# A minibinder against the nonstructural protein of Dulem virus 169

The starting design is a 71-residue minibinder directed at a nonstructural protein of Dulem virus 169, possibly a single domain of it. All structures and binding effects here come from computation, not from experiment.

Target: MKKFLYVSFDSCAGMYSFFGEFVNDAVATRHFNSLVKDTPVPSDFCLYRTGSYLTETGVIDAEHDVVFICRGEKVM

Starting design: SKIKELLVIQSAELFENPEDQKFLANNLIENIKGGDFKELSKKVQDFIKEKMGLSEEELVKELEKYVKELS

A model of the two together, with the target as the first chain:
Amino acid sequence: MKKFLYVSFDSCAGMYSFFGEFVNDAVATRHFNSLVKDTPVPSDFCLYRTGSYLTETGVIDAEHDVVFICRGEKVM
Amino acid sequence: SKIKELLVIQSAELFENPEDQKFLANNLIENIKGGDFKELSKKVQDFIKEKMGLSEEELVKELEKYVKELS
Repeated sequence: MKKFLYVSFDSCAGMYSFFGEFVNDAVATRHFNSLVKDTPVPSDFCLYRTGSYLTETGVIDAEHDVVFICRGEKVM
Repeated sequence: SKIKELLVIQSAELFENPEDQKFLANNLIENIKGGDFKELSKKVQDFIKEKMGLSEEELVKELEKYVKELS
């Protein structure tokens, strides 16, 4: 089974932070949107995929460059 | 189709489930409409411009059509 690895970027701080591991971009996005909704400016944050790994081997395959998934959504 | 190839390039993997394909297509639509086309990887941007020959607006329309066909 392949699981994917994600980081979030805070544009105000200029920093990436490890966000988590998820089975796909859809699950990662759902969790990301849930968390950024509680921040003052959700759109300051972006979700990126940074790699993957196989659960059978533990081998990590890192992205050459992080892959943009989405930007935090503004308050409804 | 070229849309399927694009989704593979963006997601690194194509899921056979139509709901997952709709999510991937809709996610790309939202990124483009939100003004984040330039944030997409160079590989994705180059594929859209050089292989598909589509503008951002044209691509959104093709993606929306693709999502409808999966419904």

Gln10, on the binder's first helix, and Asn27 and Asn31, on its second, hydrogen-bond to the target's strands. Loop residues Asp36 and Glu39 rest against target Phe68, and Asp36 pairs with target Arg71. Phe23 lies on a target helix, and Phe15 meets target Asn24 just before that helix.

Target residues are always labelled as such. Each round starts from the baseline, the best design so far.

## Along the target's strands

Round 1. Gln10 hydrogen-bonds to target Arg49 and Phe68, while Asp36 and Glu39 touch that phenylalanine, with Asp36 also bridging to target Arg71. After Gln10→Ile/Asp36→Lys/Glu39→Lys, does predicted binding go down?

Result: Yes, it goes down. No reliable bound arrangement emerges. Two lysines near target Arg71 may be repelled, though the Gln10 side-chain hydrogen bond is also removed.

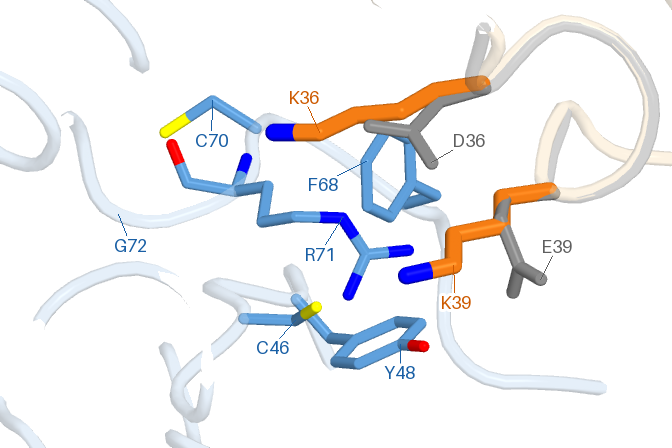
Asp36→Lys/Glu39→Lys overlaid on the baseline pose near target Phe68 and Arg71, with old side chains gray, new ones orange and target residues blue. The close-ups each come from a single predicted structure, whose polar contacts are dashed; the text goes by what most predictions agree on, which may be fewer bonds.

Round 2. Asn31 touches target Phe68 and hydrogen-bonds to the backbone of target Ile69, and Asp36 pairs with target Arg71. Where does Asn31→Met/Asp36→Glu stand relative to the baseline?

Result: Behind it in predicted binding. Its placement is uncertain. Glutamate keeps the charge, so its extra length or the loss of the Asn31 amide may be responsible.

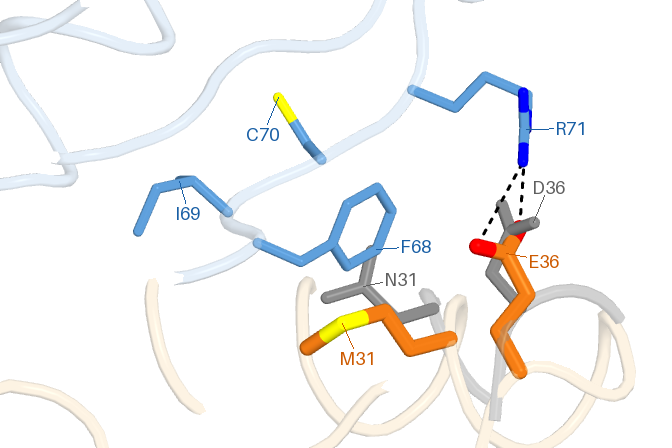
Asn31→Met/Asp36→Glu beside target Phe68, Ile69 and Arg71.

Round 3. Ala12, in a loop, grazes target Arg49, and Asn31 bonds to target Ile69. What would you expect from Ala12→Gly/Asn31→Met?

Result: Expect weaker binding, most likely. The complex cannot be modelled with confidence. Methionine cannot supply the amide's hydrogen bond, and glycine may loosen the loop.

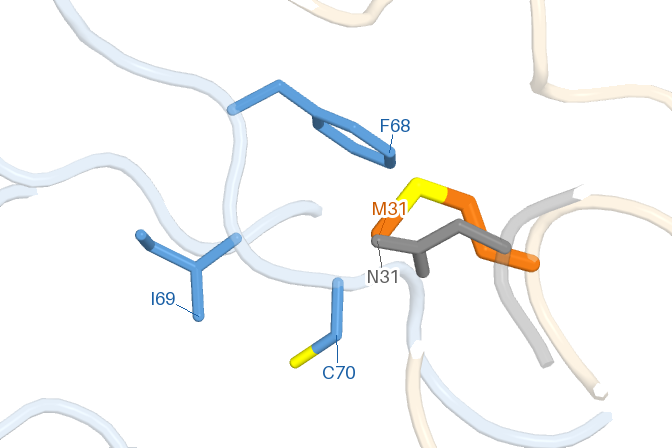
Asn31→Met beside target Phe68, Ile69 and Cys70.

Round 4. Asn27 hydrogen-bonds to the backbone of target Ile69, and Glu39 leans on target Phe68. Does predicted binding fall after Asn27→Arg/Glu39→Ile?

Result: Yes, it falls, and the starting design remains the baseline. No dependable pose is found. Arginine may be too bulky beside the strand, but either replacement could be at fault.

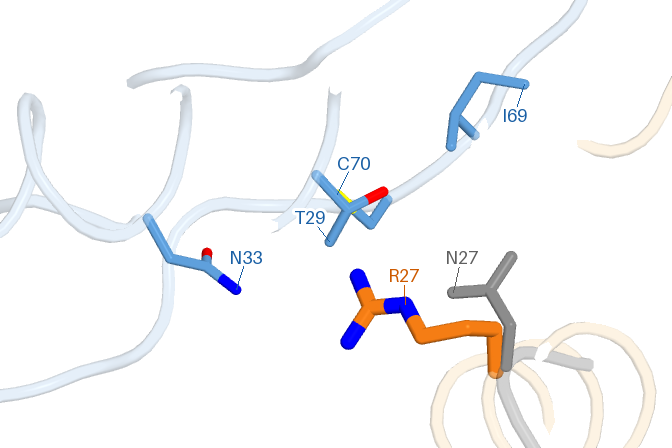
Asn27→Arg overlaid on the baseline pose near target Thr29, Asn33 and Ile69.

## The binder's loops and second helix

Round 5. Three loop residues make only glancing contact: Ala12 with target Arg49, Glu13 with target Lys2 and Phe4, and Leu40 with target Phe68. How does Ala12→Asp/Glu13→Thr/Leu40→Phe compare with the baseline?

Result: It is ahead in predicted binding and becomes the baseline. Asp12 forms a salt bridge with target Lys2, despite sitting near the like charge of target Glu63. Thr13 settles against target Phe4, and Phe40 against target Phe68. Elsewhere, Asp20 gains contact with target Ala26 and a salt bridge to target Arg30, which Phe23 now touches. Firmer loop contacts probably help, though no single replacement can take the credit.

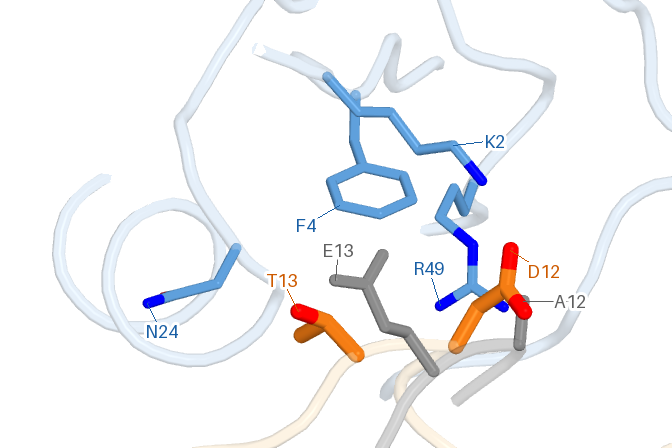
Ala12→Asp/Glu13→Thr beside target Lys2, Phe4 and Arg49.

Round 6. Asp36 touches target Phe68 and pairs with target Arg71. What should Asp36→Ser do?

Result: Expect it to weaken binding. Serine still touches target Phe68 but forms no salt bridge, suggesting that the charge matters.

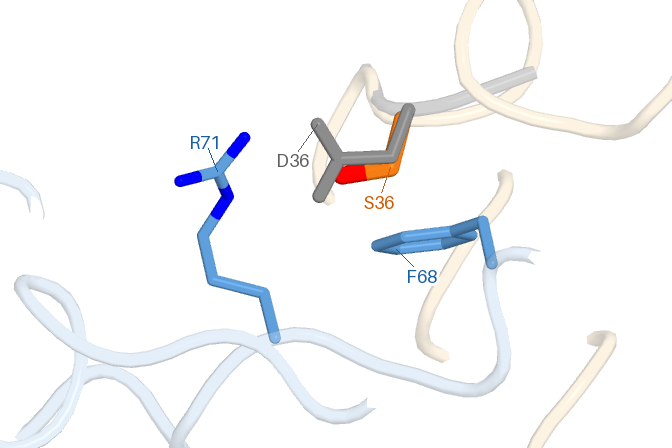
Asp36→Ser beside target Phe68 and Arg71.

Round 7. Phe15, in a loop, rests on target Asn24. Asp20, on the second helix, touches target Ala26 and pairs with target Arg30. After Phe15→Ile/Asp20→Gln, does predicted binding drop?

Result: No, it rises sharply, and both replacements enter the baseline. Ile15 keeps the contact with target Asn24. Gln20 stays against target Ala26 and trades the salt bridge for a hydrogen bond to target Asn24. Together they may fit the start of the target helix more closely.

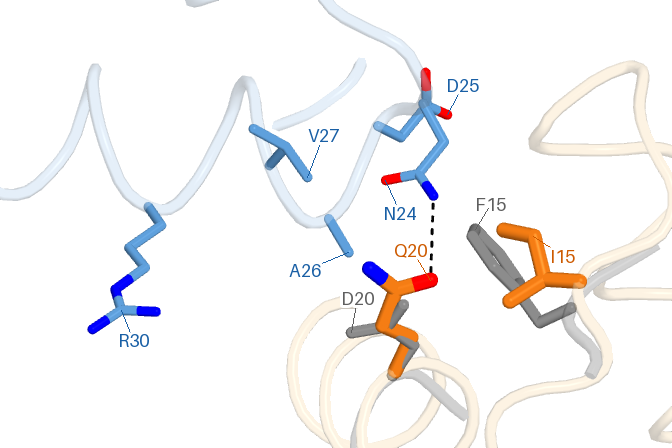
Phe15→Ile/Asp20→Gln beside target Asn24, Ala26 and Arg30.

Round 8. Asn31 lies against target Phe68 and Cys70 and bonds to the backbone of target Ile69. Where does Asn31→Lys stand?

Result: Far behind the baseline in predicted binding. The binder has no convincing placement. A long, positive side chain probably suits neither the backbone hydrogen bond nor nearby target Arg71.

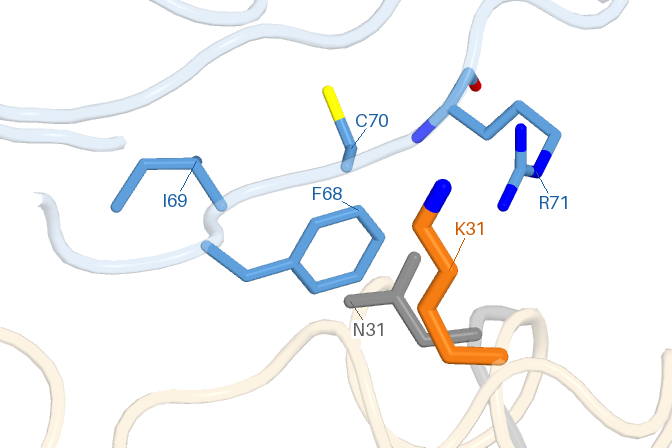
Asn31→Lys overlaid on the baseline pose near target Phe68, Ile69 and Arg71.

Round 9. Glu30, on the second helix, touches target Met76. What would you expect if Glu30→Lys were applied?

Result: Expect stronger binding, probably, so Lys30 joins the baseline. It forms a salt bridge with target Glu73, and the charge reversal likely helps by complementing that acid.

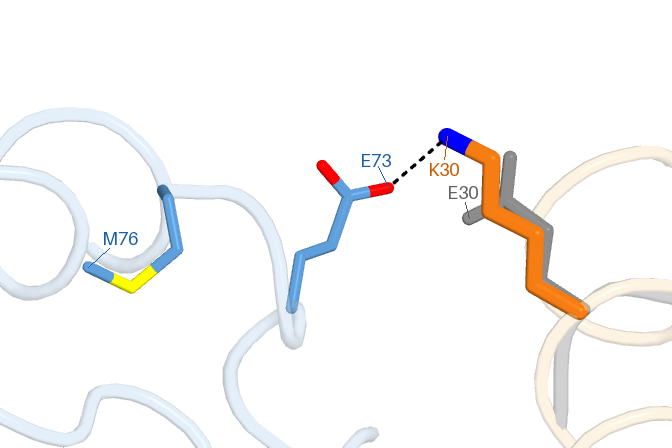
Glu30→Lys beside target Glu73 and Met76.

## The target's helix and the patch around its Phe68

Round 10. Leu24, on the second helix, covers target Asp25 and Ala26, and Glu39 touches target Phe68. Does predicted binding go down after Leu24→Ile/Glu39→Asp?

Result: Yes, steeply. Ile24 makes no lasting contact, Ile15 leaves target Asn24, and Gln20 leaves target Asn24 and Ala26. Asp39 adds a salt bridge to target Arg71 and Phe23 reaches target Asp25, but Lys38 now sits near the arginine's like charge. Isoleucine branches closer to the backbone than leucine and may disturb the fit against the target helix.

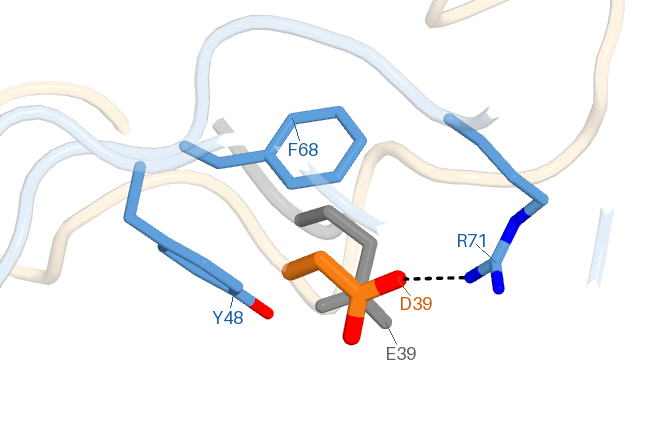
Glu39→Asp beside target Tyr48, Phe68 and Arg71.

Round 11. Ser11, on the first helix, brushes target Phe4, Asp25 and Arg49. Asp36 and Glu39 touch target Phe68, and Asp36 pairs with target Arg71. How does Ser11→Trp/Asp36→Asn/Glu39→Tyr compare with the baseline?

Result: It trails far behind in predicted binding. No trustworthy pose emerges. The missing negative charge at position 36 is a plausible cause, and two large rings may add crowding.

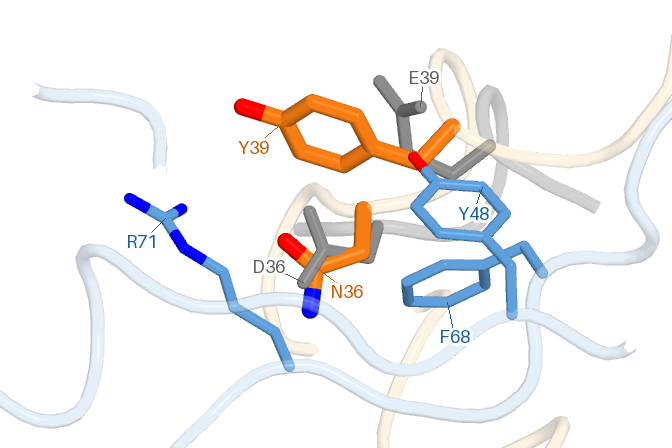
Asp36→Asn/Glu39→Tyr beside target Tyr48, Phe68 and Arg71.

Round 12. Leu24 sits on target Asp25 and Ala26. What do you expect of Leu24→His?

Result: Expect much weaker binding. His24 keeps only target Asp25. Thr13 loses target Phe4, and the Ile15 contact and Gln20 hydrogen bond with target Asn24 disappear. Phe23 gains contact with target Asp25, and Lys30 settles against target Glu73, without making up the loss. Leucine's nonpolar shape seems to seat this whole region.

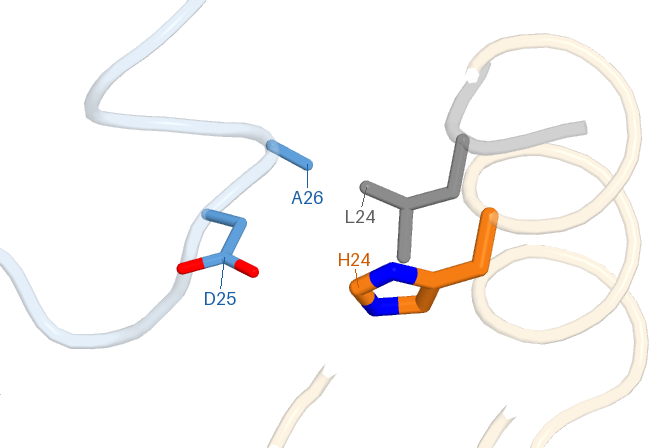
Leu24→His beside target Asp25 and Ala26.

Round 13. Ile15 touches target Asn24, while Asn31 contacts target Phe68 and bonds to target Ile69. After Ile15→Asn/Asn31→His, does predicted binding decline?

Result: Yes, greatly. Asn15 has no stable contact. His31 lies against target Phe68, Cys70 and Arg71, bonding instead to the arginine's backbone. Glu39 gains a salt bridge to target Arg71 and Phe23 meets target Asp25, but Leu24 loses that aspartate and Gln20 loses target Asn24 and Ala26. Either replacement may shift the binder on the target helix.

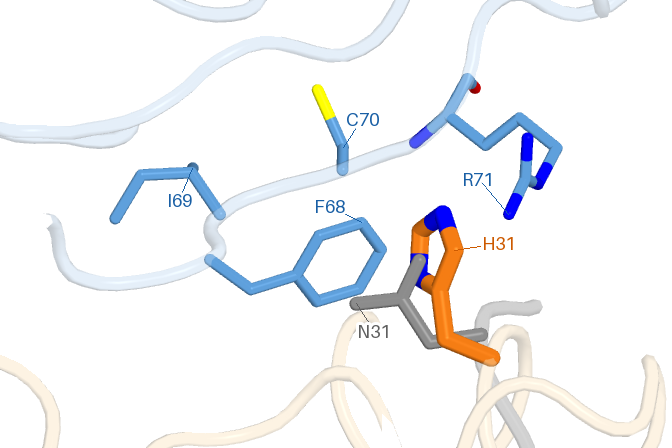
Asn31→His beside target Phe68, Ile69, Cys70 and Arg71.

Round 14. Lys30 pairs with target Glu73, and Asp36 with target Arg71. Where does Lys30→Asn/Asp36→Val stand against the baseline?

Result: Its predicted binding is far behind. How it would sit is unclear, but neutral side chains can form neither salt bridge, which likely explains the loss.

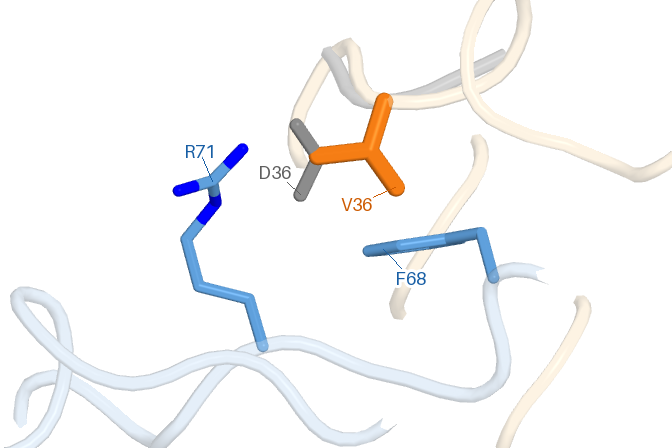
Asp36→Val overlaid on the baseline pose near target Phe68 and Arg71.

Round 15. Asp36 rests on target Phe68 and bridges to target Arg71. What would Asp36→Ala do?

Result: Expect far weaker binding. Alanine, like serine, keeps the contact with target Phe68 and loses the salt bridge, again pointing to the charge.

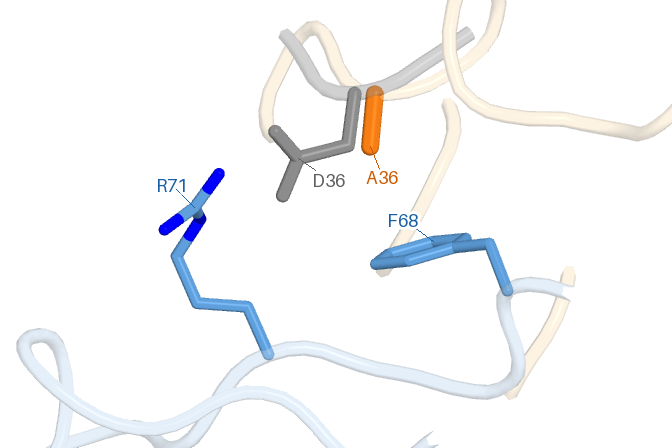
Asp36→Ala beside target Phe68 and Arg71.

## The binder's first two helices and the loop between them

Round 16. Val8, on the first helix, has no regular contact with the target, and Asn27 bonds to the backbone of target Ile69. Does Val8→Asp/Asn27→Val lower predicted binding?

Result: No, it raises it, and both replacements pass into the baseline. Asp8 also lacks a stable contact, Val27 only skims target Thr29, Ile69 and Cys70, and Phe23 gains contact with target Arg30. With a hydrogen bond lost, the contacts do not readily explain the gain.

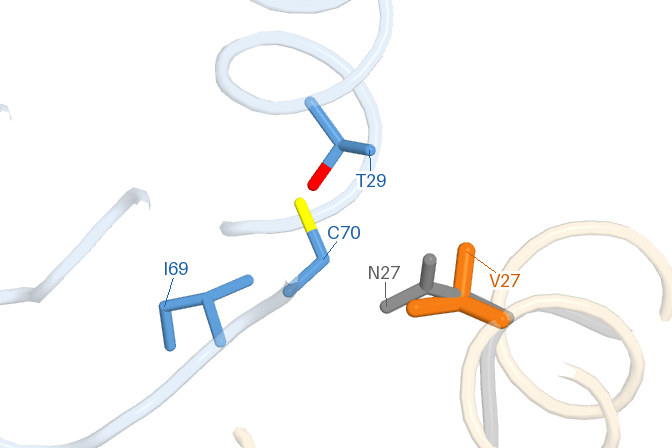
Asn27→Val beside target Thr29, Ile69 and Cys70.

Round 17. Ile15 touches target Asn24, Gln20 bonds to it, and Leu24 covers target Asp25 and Ala26. Where does Ile15→Lys/Gln20→Arg/Leu24→Ala stand?

Result: Far behind the baseline in predicted binding. No reliable complex is modelled. Alanine probably leaves a gap, and the added positive charges may sit poorly near target Arg30.

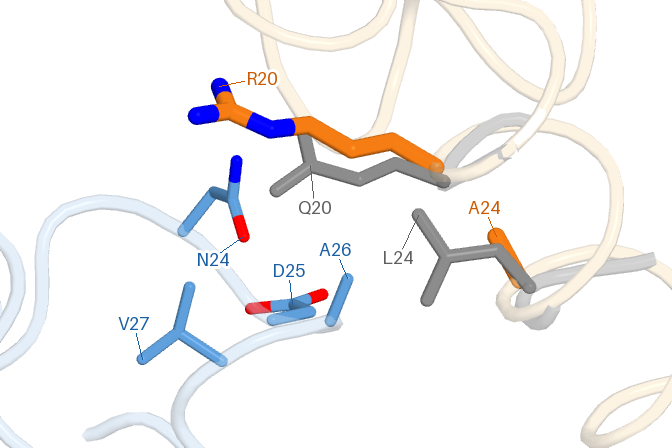
Gln20→Arg/Leu24→Ala overlaid on the baseline pose near target Asn24, Asp25 and Ala26.

## The whole interface

The best design is the baseline from round 16, carrying Val8→Asp/Ala12→Asp/Glu13→Thr/Phe15→Ile/Asp20→Gln/Asn27→Val/Glu30→Lys/Leu40→Phe. Its interface is modelled with confidence, and its predicted binding is far better than the starting design's.

Final design: SKIKELLDIQSDTLIENPEQQKFLANVLIKNIKGGDFKEFSKKVQDFIKEKMGLSEEELVKELEKYVKELS

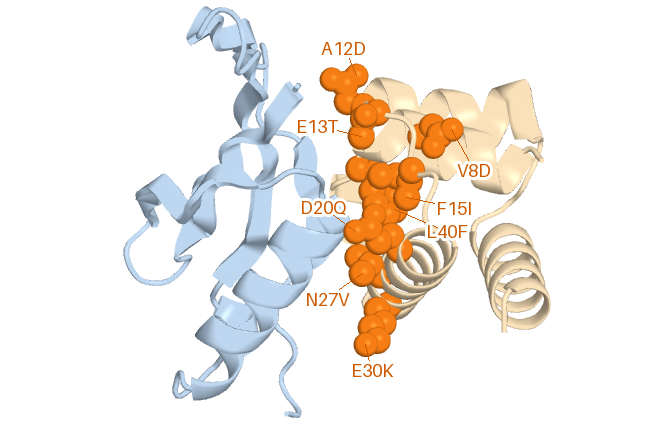
The final complex, with the target pale blue, the binder pale orange and side chains that differ from the start as orange spheres.

Along the target's strands, the predictions favor a short amide, Asn31, for the backbone of target Ile69, and complementary charges: Asp36 for target Arg71 and Lys30 for nearby target Glu73. Single replacements support each choice. The favored design also has Gln10 hydrogen-bonding to the strands, Glu39 and aromatic Phe40 against target Phe68, acidic Asp12 by target Lys2 and compact Thr13 on target Phe4, though none of these is tested alone. Position 27 can apparently do without its hydrogen bond.

At the target helix, the predictions favor nonpolar Leu24 on target Asp25 and Ala26, with Phe23 alongside, and the pair of aliphatic Ile15 and neutral, hydrogen-bonding Gln20 at target Asn24.

They argue against removing the charge at position 36, putting larger side chains at 31 or reshaping Leu24. They also disfavor designs that lose hold of target Asn24, even when a new salt bridge appears elsewhere.